The target is a KTSC domain-containing protein from Halobacteria.

Target sequence: MNREPVSSSNLSSVGYDQSNQILEIEFHGGRVYQYFDVPSRVHQALMNASSHGKYFHRNIKDNYNYNQIR

Starting antibody Fv, with heavy (H:) and light (L:) chains each numbered sequentially: VH: EVQLVESGGGLVQPGGSLRLSCEASEIDFRFKTLNWVRQAPGKGLEWVSIILYDGDTDYADSVKGRFTISRDNSKNTMYLQMNSLRAEDTAVYYCARLDGYFAKMFWGQGTLVTVSS VL: QSVLTQPPSVSAAPGQKVTISCSGSSSNIEEASVSWYQQLPGTAPKLLIYDTSKRPSGIPDRFSGSKSGTSATLGITGLQTGDEADYYCGTIDLKTGLPVFGGGTKLTVL

A model of the two together, with the target as the first chain:
């Protein structure tokens, strides 16, 4: 999955698979997580938030099933 | 450079229908959120409808039930089917593409819809 | 009625500075990236500022953006007669995921 770099103290890059609704996040330090069943509106809101990390923490981290892939 | 070209505007009577098209020149069209935004003569911008890259849609209350947004990614084209048109729908209709990042929105040149007897 | 509130008009002389305000809420102006659009007479809106303070290529640095709390500001220095236009703020409301716009501000250069 292709990821776009983001300017964040916590997140390094963000990718989204729209066909499967999978949000993929690389954290600083190189760990990579996939979040499942994430609607495109949530991905769009994340990418338009002033703070990607704050939006992620408030709205994504504990609201979707996930798997660490790296 | 991305270009957005609207078409399908024209003069129609109240209660009539029109279908607007927006053709984009970019290869990654299927990954973009698309909007219709309209501007009545002498007025400000009014968001009309959105279609996201997973096909999710929404509408302004003033057009719900009358307008339908759709997209055909194989043709790089977005549509707005406008039914039961009213005089207050008279406006220039802009195709507006959201890059999905940093509130960047890019606009076409607009197509005029006039609803008049 | 616009979701974001802008003054209906502002004016200043050539060479001067002007600011245009845009008031919103926590779920839009405060927490989301703010954009500004310039609409010259008879033309479509054009992206002027994105991500609250960034300029696209081709936009001179006399245009600037900032925000504090639920209020965003567009600044224009060194005013030119060609800056006479309508200016709109916009954002994505993070609760709805939908675009919202200000009512527009007409800039007159006197």
């Amino acid at each position: 999955m292709n990821r776009e770099p983001v300017s964040s103290s916590n997140l390094s890059s963000v990718g989204y698979d729209q066909s499967n609704q999978i949000l993929e996040i690389e954290f600083h330090g190189g760990r990579v997580y996939q979040y499942f069943d994430v609607p495109s509106r949530v991905h769009q809101a994340l990418m338009n938030a002033s703070s990607h990390g704050k939006y992620f923490h408030r709205n994504i981290k504990d609201n979707y099933n996930y798997n660490q892939i790296r | 450079e991305v270009q957005l070209v609207e078409s399908g505007g024209g003069l129609v009577q109240p209660g009539g229908s029109l279908r607007l098209s927006c053709e984009a020149s970019e290869i990654d069209f299927r990954f973009k959120t698309l909007n219709w935004v309209r501007q009545a003569p002498g007025k400000g911008l009014e968001w009309v409808s959105i279609i996201l890259y997973d096909g999710d849609t929404d509408y302004a209350d003033s057009v719900k039930g009358r307008f339908t947004i759709s997209r055909d990614n194989s043709k790089n084209t977005m549509y707005l089917q406008m039914n039961s048109l009213r005089a207050e729908d008279t406006a220039v209709y802009y195709c507006a593409r959201l890059d999905g990042y940093f509130a960047k929105m890019f606009w076409g040149q607009g197509t005029l819809v006039t609803v008049s007897s | 009625q616009s979701v974001l509130t802008q003054p209906p008009s502002v004016s200043a002389a050539p060479g001067q500075k002007v600011t245009i305000s845009c008031s919103g809420s926590s779920s839009n102006i405060e927490e989301a990236s703010v954009s500004w659009y310039q609409q010259l007479p008879g033309t479509a809106p054009k992206l002027l500022i994105y991500d609250t303070s960034k300029r696209p290529s081709g936009i001179p640095d006399r245009f600037s953006g900032s925000k504090s709390g639920t209020s965003a500001t567009l600044g224009i220095t060194g005013l030119q007669t060609g800056d006479e236009a309508d200016y709109y703020c916009g954002t994505i409301d993070l609760k709805t995921g939908l675009p919202v716009f200000g009512g527009g501000t007409k800039l007159t250069v006197l």

All structures and changes in binding described here come from a computational model that evaluates predicted interfaces, and none is measured.

The first variant combines H:Y101E and L:I92F. In the starting design, which is the initial baseline, H:Tyr101 of CDR-H3 rests against the target's Glu4 and Met47 (target residues carry no prefix), and L:Ile92 of CDR-L3 lies against Asn48. With these changes, the binder is predicted to bind about as tightly as before, and the baseline stands. The glutamate keeps Met47 and hydrogen-bonds to His52 but leaves Glu4, while the phenylalanine reaches both Gln44 and Asn48. Nearby, H:Phe102 gains contact with His52, and H:Gly100 loses its hydrogen bond to Asn48. Gains and losses may simply cancel.

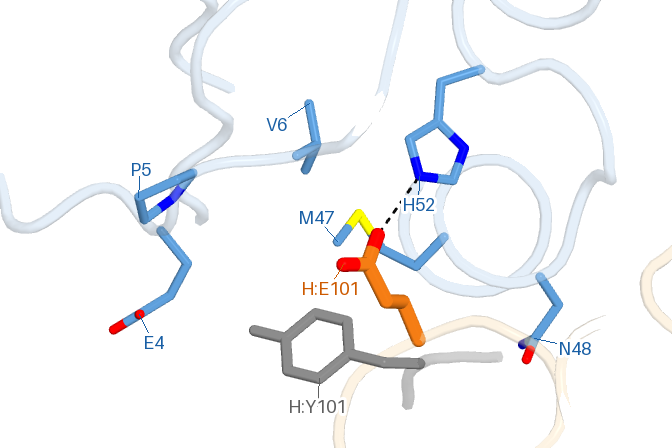
H:Y101E near Glu4, Met47 and His52, with the old side chain in gray, the new one in orange and target residues in blue. Here and below, any dashes link polar atoms that lie close in one sampled model; the text goes by what most predictions agree on, which may be fewer bonds.

L:E31L changes a CDR-L1 glutamate that forms a salt bridge with Arg58 and a backbone-to-backbone hydrogen bond with Ser50. The model's reading is a probable loss in affinity, and the change is not kept. Leucine preserves the backbone pairing and even adds a main-chain hydrogen bond to Ser50, but it has no charge to offer Arg58. The missing salt bridge is the likely cost.

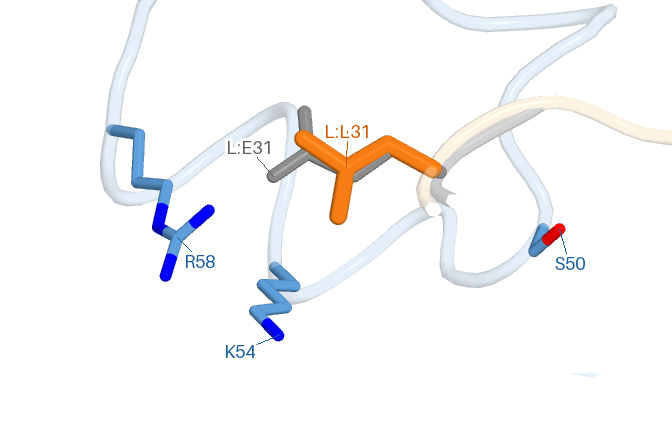
L:E31L with Ser50, Lys54 and Arg58.

The next variant pairs H:L98Q with L:L98W. H:Leu98, in CDR-H3, sits against Gln44 on a target helix, while L:Leu98, in CDR-L3, only grazes Arg41. In the prediction, this variant behaves as a severely compromised binder and is set aside. The model cannot place it reliably, so its contacts are unknown. A polar amide may be a poor substitute for the leucine beside Gln44, or tryptophan may crowd the neighboring loops; the two effects cannot be separated.

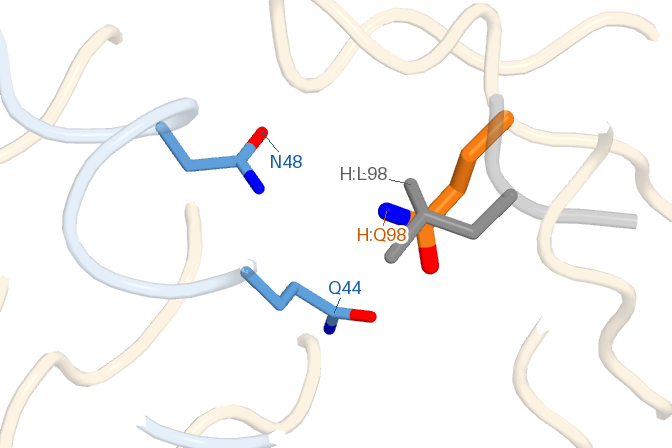
H:L98Q with Gln44 and Asn48.

H:Y53F and H:D54E alter adjacent residues of CDR-H2. H:Tyr53 lies against Tyr16, Gln18 and Ser40, and hydrogen-bonds to Gln18, His43 and the backbone of Ser40 and Gln44. H:Asp54 hydrogen-bonds to Gln21 and Ser40. With both changes, the binder is predicted to bind far less tightly, and the baseline is retained. No dependable structure emerges. Although both substitutions are conservative, one removes a hydroxyl and the other lengthens an acidic side chain by a methylene, and either could upset closely fitted hydrogen bonds.

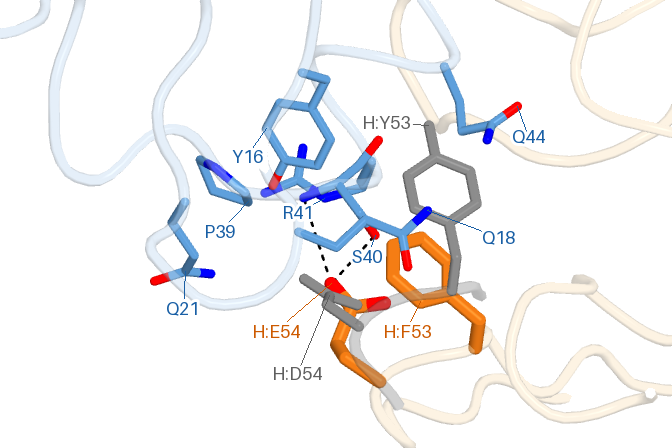
H:Y53F and H:D54E with Tyr16, Gln18, Gln21, Ser40 and Gln44.

L:A32I and L:G97N replace small residues that bind through their main chains: L:Ala32 in CDR-L1 hydrogen-bonds to Ser50, and L:Gly97 in CDR-L3 to Gln44. The computed result is a large loss in affinity, and neither change is kept. The model finds no convincing arrangement of the complex. Where the backbone approaches the target this closely, there may be little room for a larger side chain, though either change could be responsible.

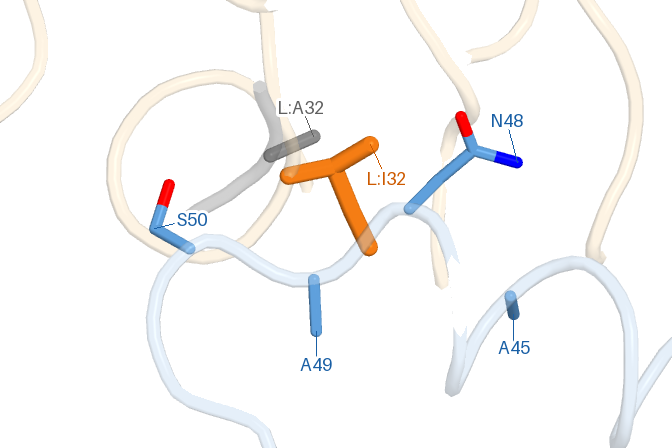
L:A32I with Asn48, Ala49 and Ser50.

L:L94E puts a charge in CDR-L3, where leucine covers a nonpolar patch formed by Ala45, Ala49 and Tyr55. The variant behaves as a weaker binder in the model and is dropped. Glutamate stays against Tyr55, forms a salt bridge with Arg58 and hydrogen-bonds to Asn59, and L:Glu31 gains a salt bridge with Lys54. However, contact with the alanines disappears, as do the hydrogen bonds from H:Asp54 to Gln21 and from H:Gly100 to Asn48. The new charge pairs probably fail to repay the lost hydrophobic contact, since charged groups must shed water to interact.

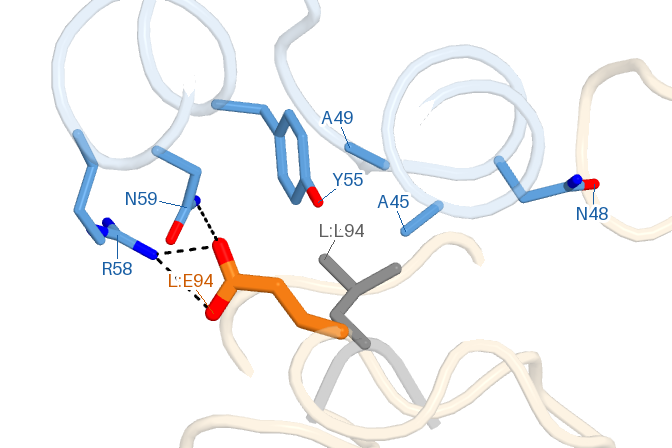
L:L94E with Ala45, Ala49, Tyr55, Arg58 and Asn59.

L:S33V changes a CDR-L1 serine whose backbone hydrogen-bonds to the backbone of Asn48. With valine here, the binder is predicted to bind more tightly, and this variant becomes the baseline. The backbone bond survives, and the branched side chain now presses against Asn48 as well. The serine hydroxyl has no evident partner on the target, so valine likely adds close contact without sacrificing anything.

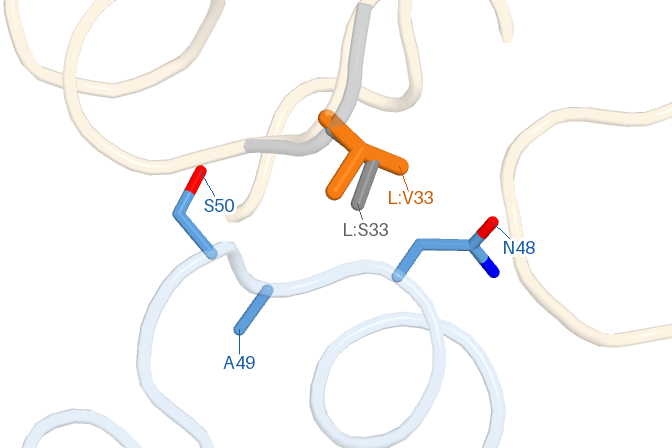
L:S33V with Asn48, Ala49 and Ser50.

L:T96Y enlarges a CDR-L3 residue that, in the new baseline, only brushes Arg41. The model suggests no real difference in affinity, so threonine stays. The tyrosine hydrogen-bonds to Arg41 through its main chain, but its ring finds no steady partner. Side-chain identity seems to matter little here.

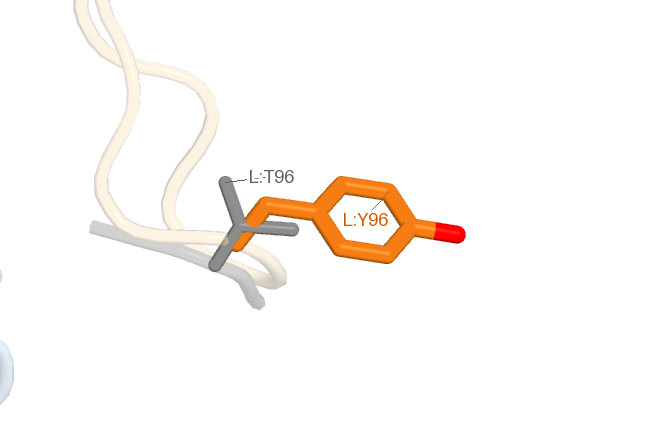
L:T96Y, with no target residue near enough to be drawn.

H:Y101R returns to the CDR-H3 tyrosine that rests against Glu4 and Met47. This variant behaves as an improved binder in the prediction and becomes the baseline, carrying L:S33V with it. Arginine keeps the Met47 contact, forms a salt bridge with Glu4 and hydrogen-bonds to the backbone of Pro5. Its long aliphatic stem and positive tip appear to suit a site with a nonpolar residue beside an acidic one. The earlier glutamate also touched Met47, but could not pair with Glu4.

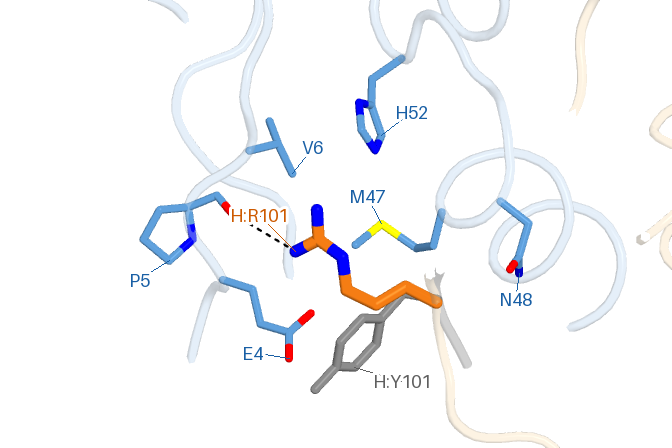
H:Y101R with Glu4, Pro5 and Met47.

H:G100P changes the preceding residue, a glycine whose backbone hydrogen-bonds to Asn48. With proline, the binder is predicted to bind far less tightly, and glycine is kept. The variant yields no trustworthy model of the complex. Proline lacks an amide hydrogen and sharply restricts backbone angles. Because the first variant lost this glycine's hydrogen bond at no net cost, distortion of CDR-H3 is the more plausible explanation.

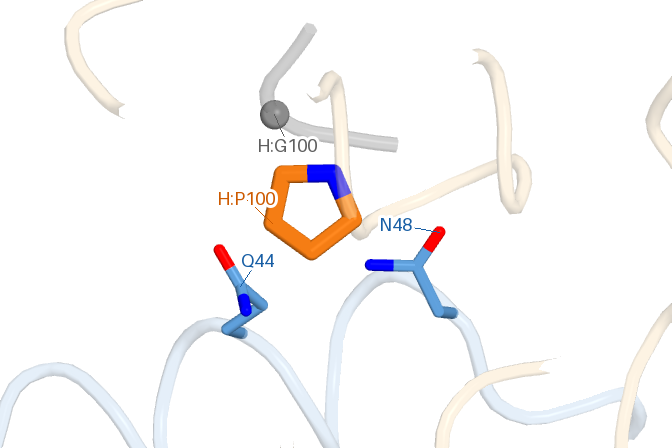
H:G100P with Gln44 and Asn48, the variant overlaid on the baseline's pose.

H:F102G removes the side chain of a CDR-H3 residue that hydrogen-bonds to Asn48 through its backbone. The computed affinity shows no real difference, and the baseline is unchanged. Glycine makes the same hydrogen bond, which suggests that the aromatic ring contributes little to recognition.

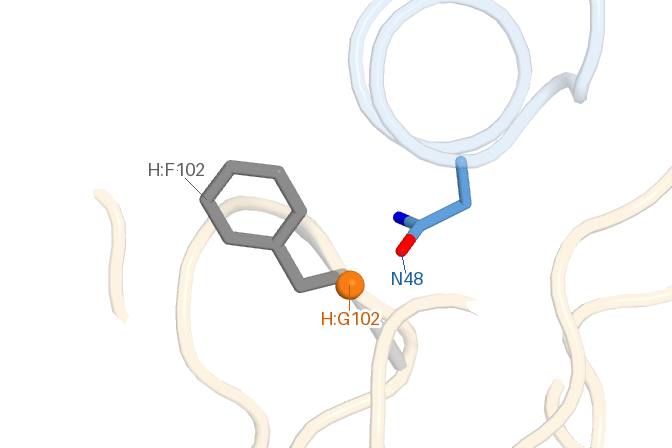
H:F102G with Asn48.

H:R101T and H:F102Y together replace the arginine that engages Glu4, Pro5 and Met47 and the phenylalanine whose backbone binds Asn48. The variant behaves as a poorer binder in the model and is not adopted. Tyrosine preserves the bond to Asn48, and threonine touches Met47 and hydrogen-bonds to its backbone, but the links to Glu4 and Pro5 are gone. H:Tyr53 also loses its backbone bond to Gln18. The short, uncharged threonine is the likelier cause, although it is not tested alone.

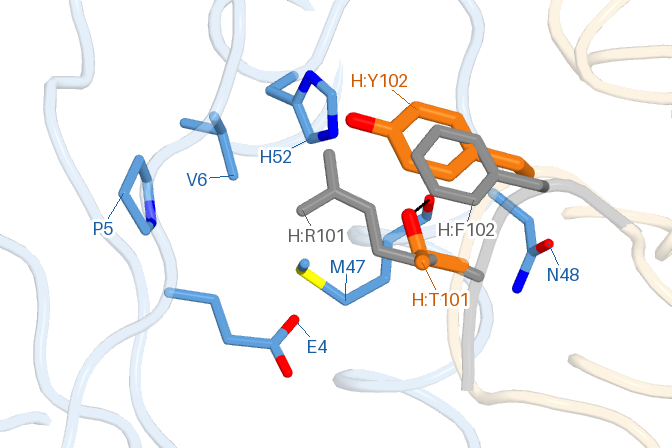
H:R101T and H:F102Y with Glu4, Pro5, Met47 and Asn48.

H:F31Y adds a hydroxyl to the CDR-H1 ring that lies against Gln18, in a target loop. With tyrosine, the binder is expected to bind just as tightly, and phenylalanine remains. The contact persists, joined by a main-chain hydrogen bond to Gln18. The hydroxyl finds no partner, so the two rings probably do the same job.

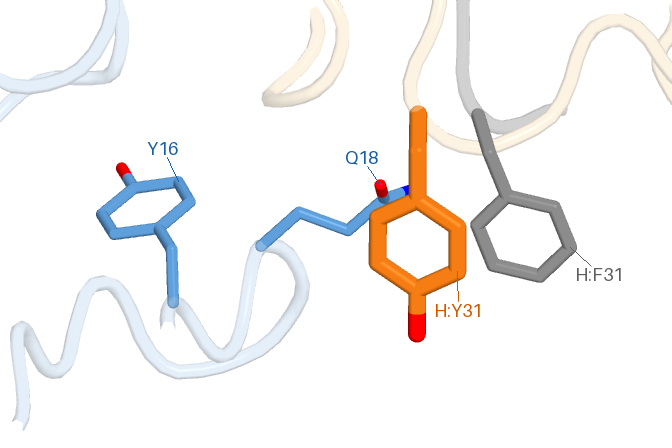
H:F31Y with Tyr16 and Gln18.

H:F31T and H:F102V exchange two aromatic residues for smaller, β-branched ones. H:Phe31 rests on Gln18, and the backbone of H:Phe102 binds Asn48. The prediction is a probable loss in affinity, and both changes are discarded. Threonine scarcely reaches Gln18, and valine only skims Met47 and Asn48, without the backbone bond. H:Gly100 loses its bond to Asn48 too, and contacts from H:Tyr53 to His43 and from L:Glu31 to Ser50 diminish. Since glycine is tolerated at H:102, any harm from valine may reflect its effect on the backbone rather than its size. Losing the ring at H:31 could equally contribute.

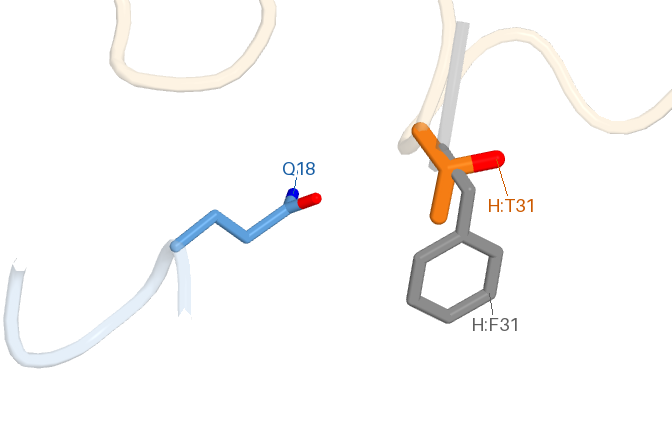
H:F31T with Gln18.

H:D99E lengthens a CDR-H3 aspartate that has no steady contact with the target. The variant behaves as a binder equivalent to the baseline in the model and is not carried forward. Glutamate likewise makes no lasting contact, and the only gain is elsewhere, between H:Leu52 and Gln44. An unchanged charge away from the target would be expected to have little effect.

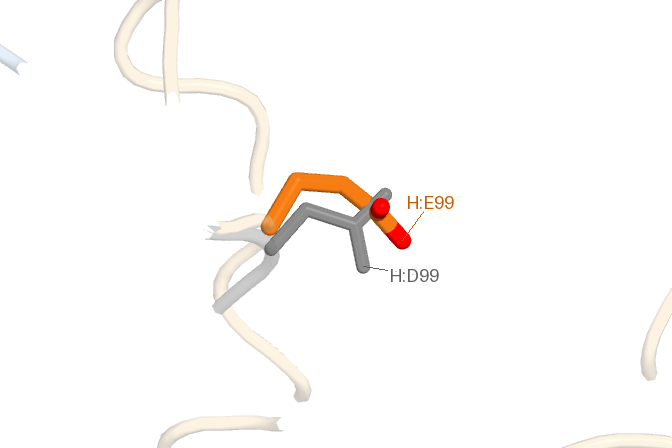
H:D99E, with no target residue within drawing range.

H:Y53L is combined with H:F102G. In the baseline, H:Tyr53 lies against Tyr16, Gln18, Ser40 and His43 and hydrogen-bonds to Gln18, His43 and the backbone of Gln44, while H:Phe102 binds Asn48 through its main chain. With these changes, the binder is predicted to bind more tightly, and the variant becomes the baseline. Leucine keeps contact with Gln18 and makes a backbone hydrogen bond to Ser40, and glycine keeps the bond to Asn48. The tyrosine's other contacts vanish, along with hydrogen bonds from H:Asp54 to the Ser40 side chain and from H:Thr57 to Arg41, so the contacts do not explain the gain.

Because H:F102G alone is neutral on the same baseline, the leucine is the likelier source, though the changes may act together. The tyrosine hydroxyl is evidently dispensable here, which shifts suspicion for the earlier CDR-H2 loss toward H:D54E without proving it.

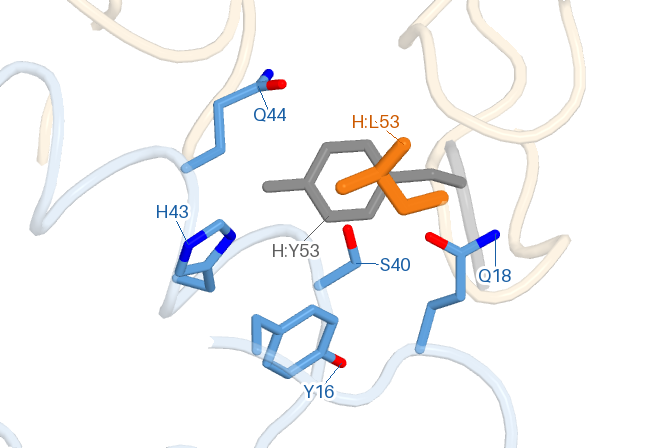
H:Y53L with Tyr16, Gln18, Ser40, His43 and Gln44.

This last variant is the best overall. It carries L:S33V, H:Y101R, H:Y53L and H:F102G, its interface is modelled with confidence, and its predicted binding is far stronger than that of the starting design.

Final sequence: VH: EVQLVESGGGLVQPGGSLRLSCEASEIDFRFKTLNWVRQAPGKGLEWVSIILLDGDTDYADSVKGRFTISRDNSKNTMYLQMNSLRAEDTAVYYCARLDGRGAKMFWGQGTLVTVSS VL: QSVLTQPPSVSAAPGQKVTISCSGSSSNIEEAVVSWYQQLPGTAPKLLIYDTSKRPSGIPDRFSGSKSGTSATLGITGLQTGDEADYYCGTIDLKTGLPVFGGGTKLTVL

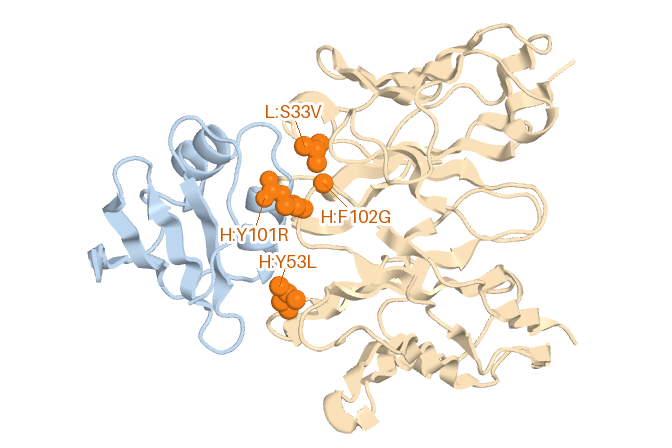
The final complex, with the target in pale blue, the binder in pale orange and the side chains that differ from the start as orange spheres.

The predictions favor a binder that follows the target helix from Ser40 to Asn48 and meets the charges around it. H:Arg101 pairs with Glu4 while resting on Met47, and L:Glu31 pairs with Arg58. H:Asp56 and H:Asp58 pair with Arg41 throughout, though neither is varied. Nonpolar side chains are favored at L:94 over Ala45, Ala49 and Tyr55, at L:33 against Asn48, and at H:53 beside Gln18, where leucine suffices. Either phenylalanine or tyrosine serves at H:31, whereas L:96 and H:99 seem indifferent to the changes tried.

Much of the remaining recognition runs through the binder's backbone, which hydrogen-bonds to Gln44, Asn48 and Ser50. The predictions argue against proline at H:100, a charge at L:94 and removal of the charge at L:31 or H:101. Evidence from paired changes also counsels keeping L:Ala32 and L:Gly97 small, retaining H:Asp54 and the leucines at H:98 and L:98, and being wary of valine at H:102.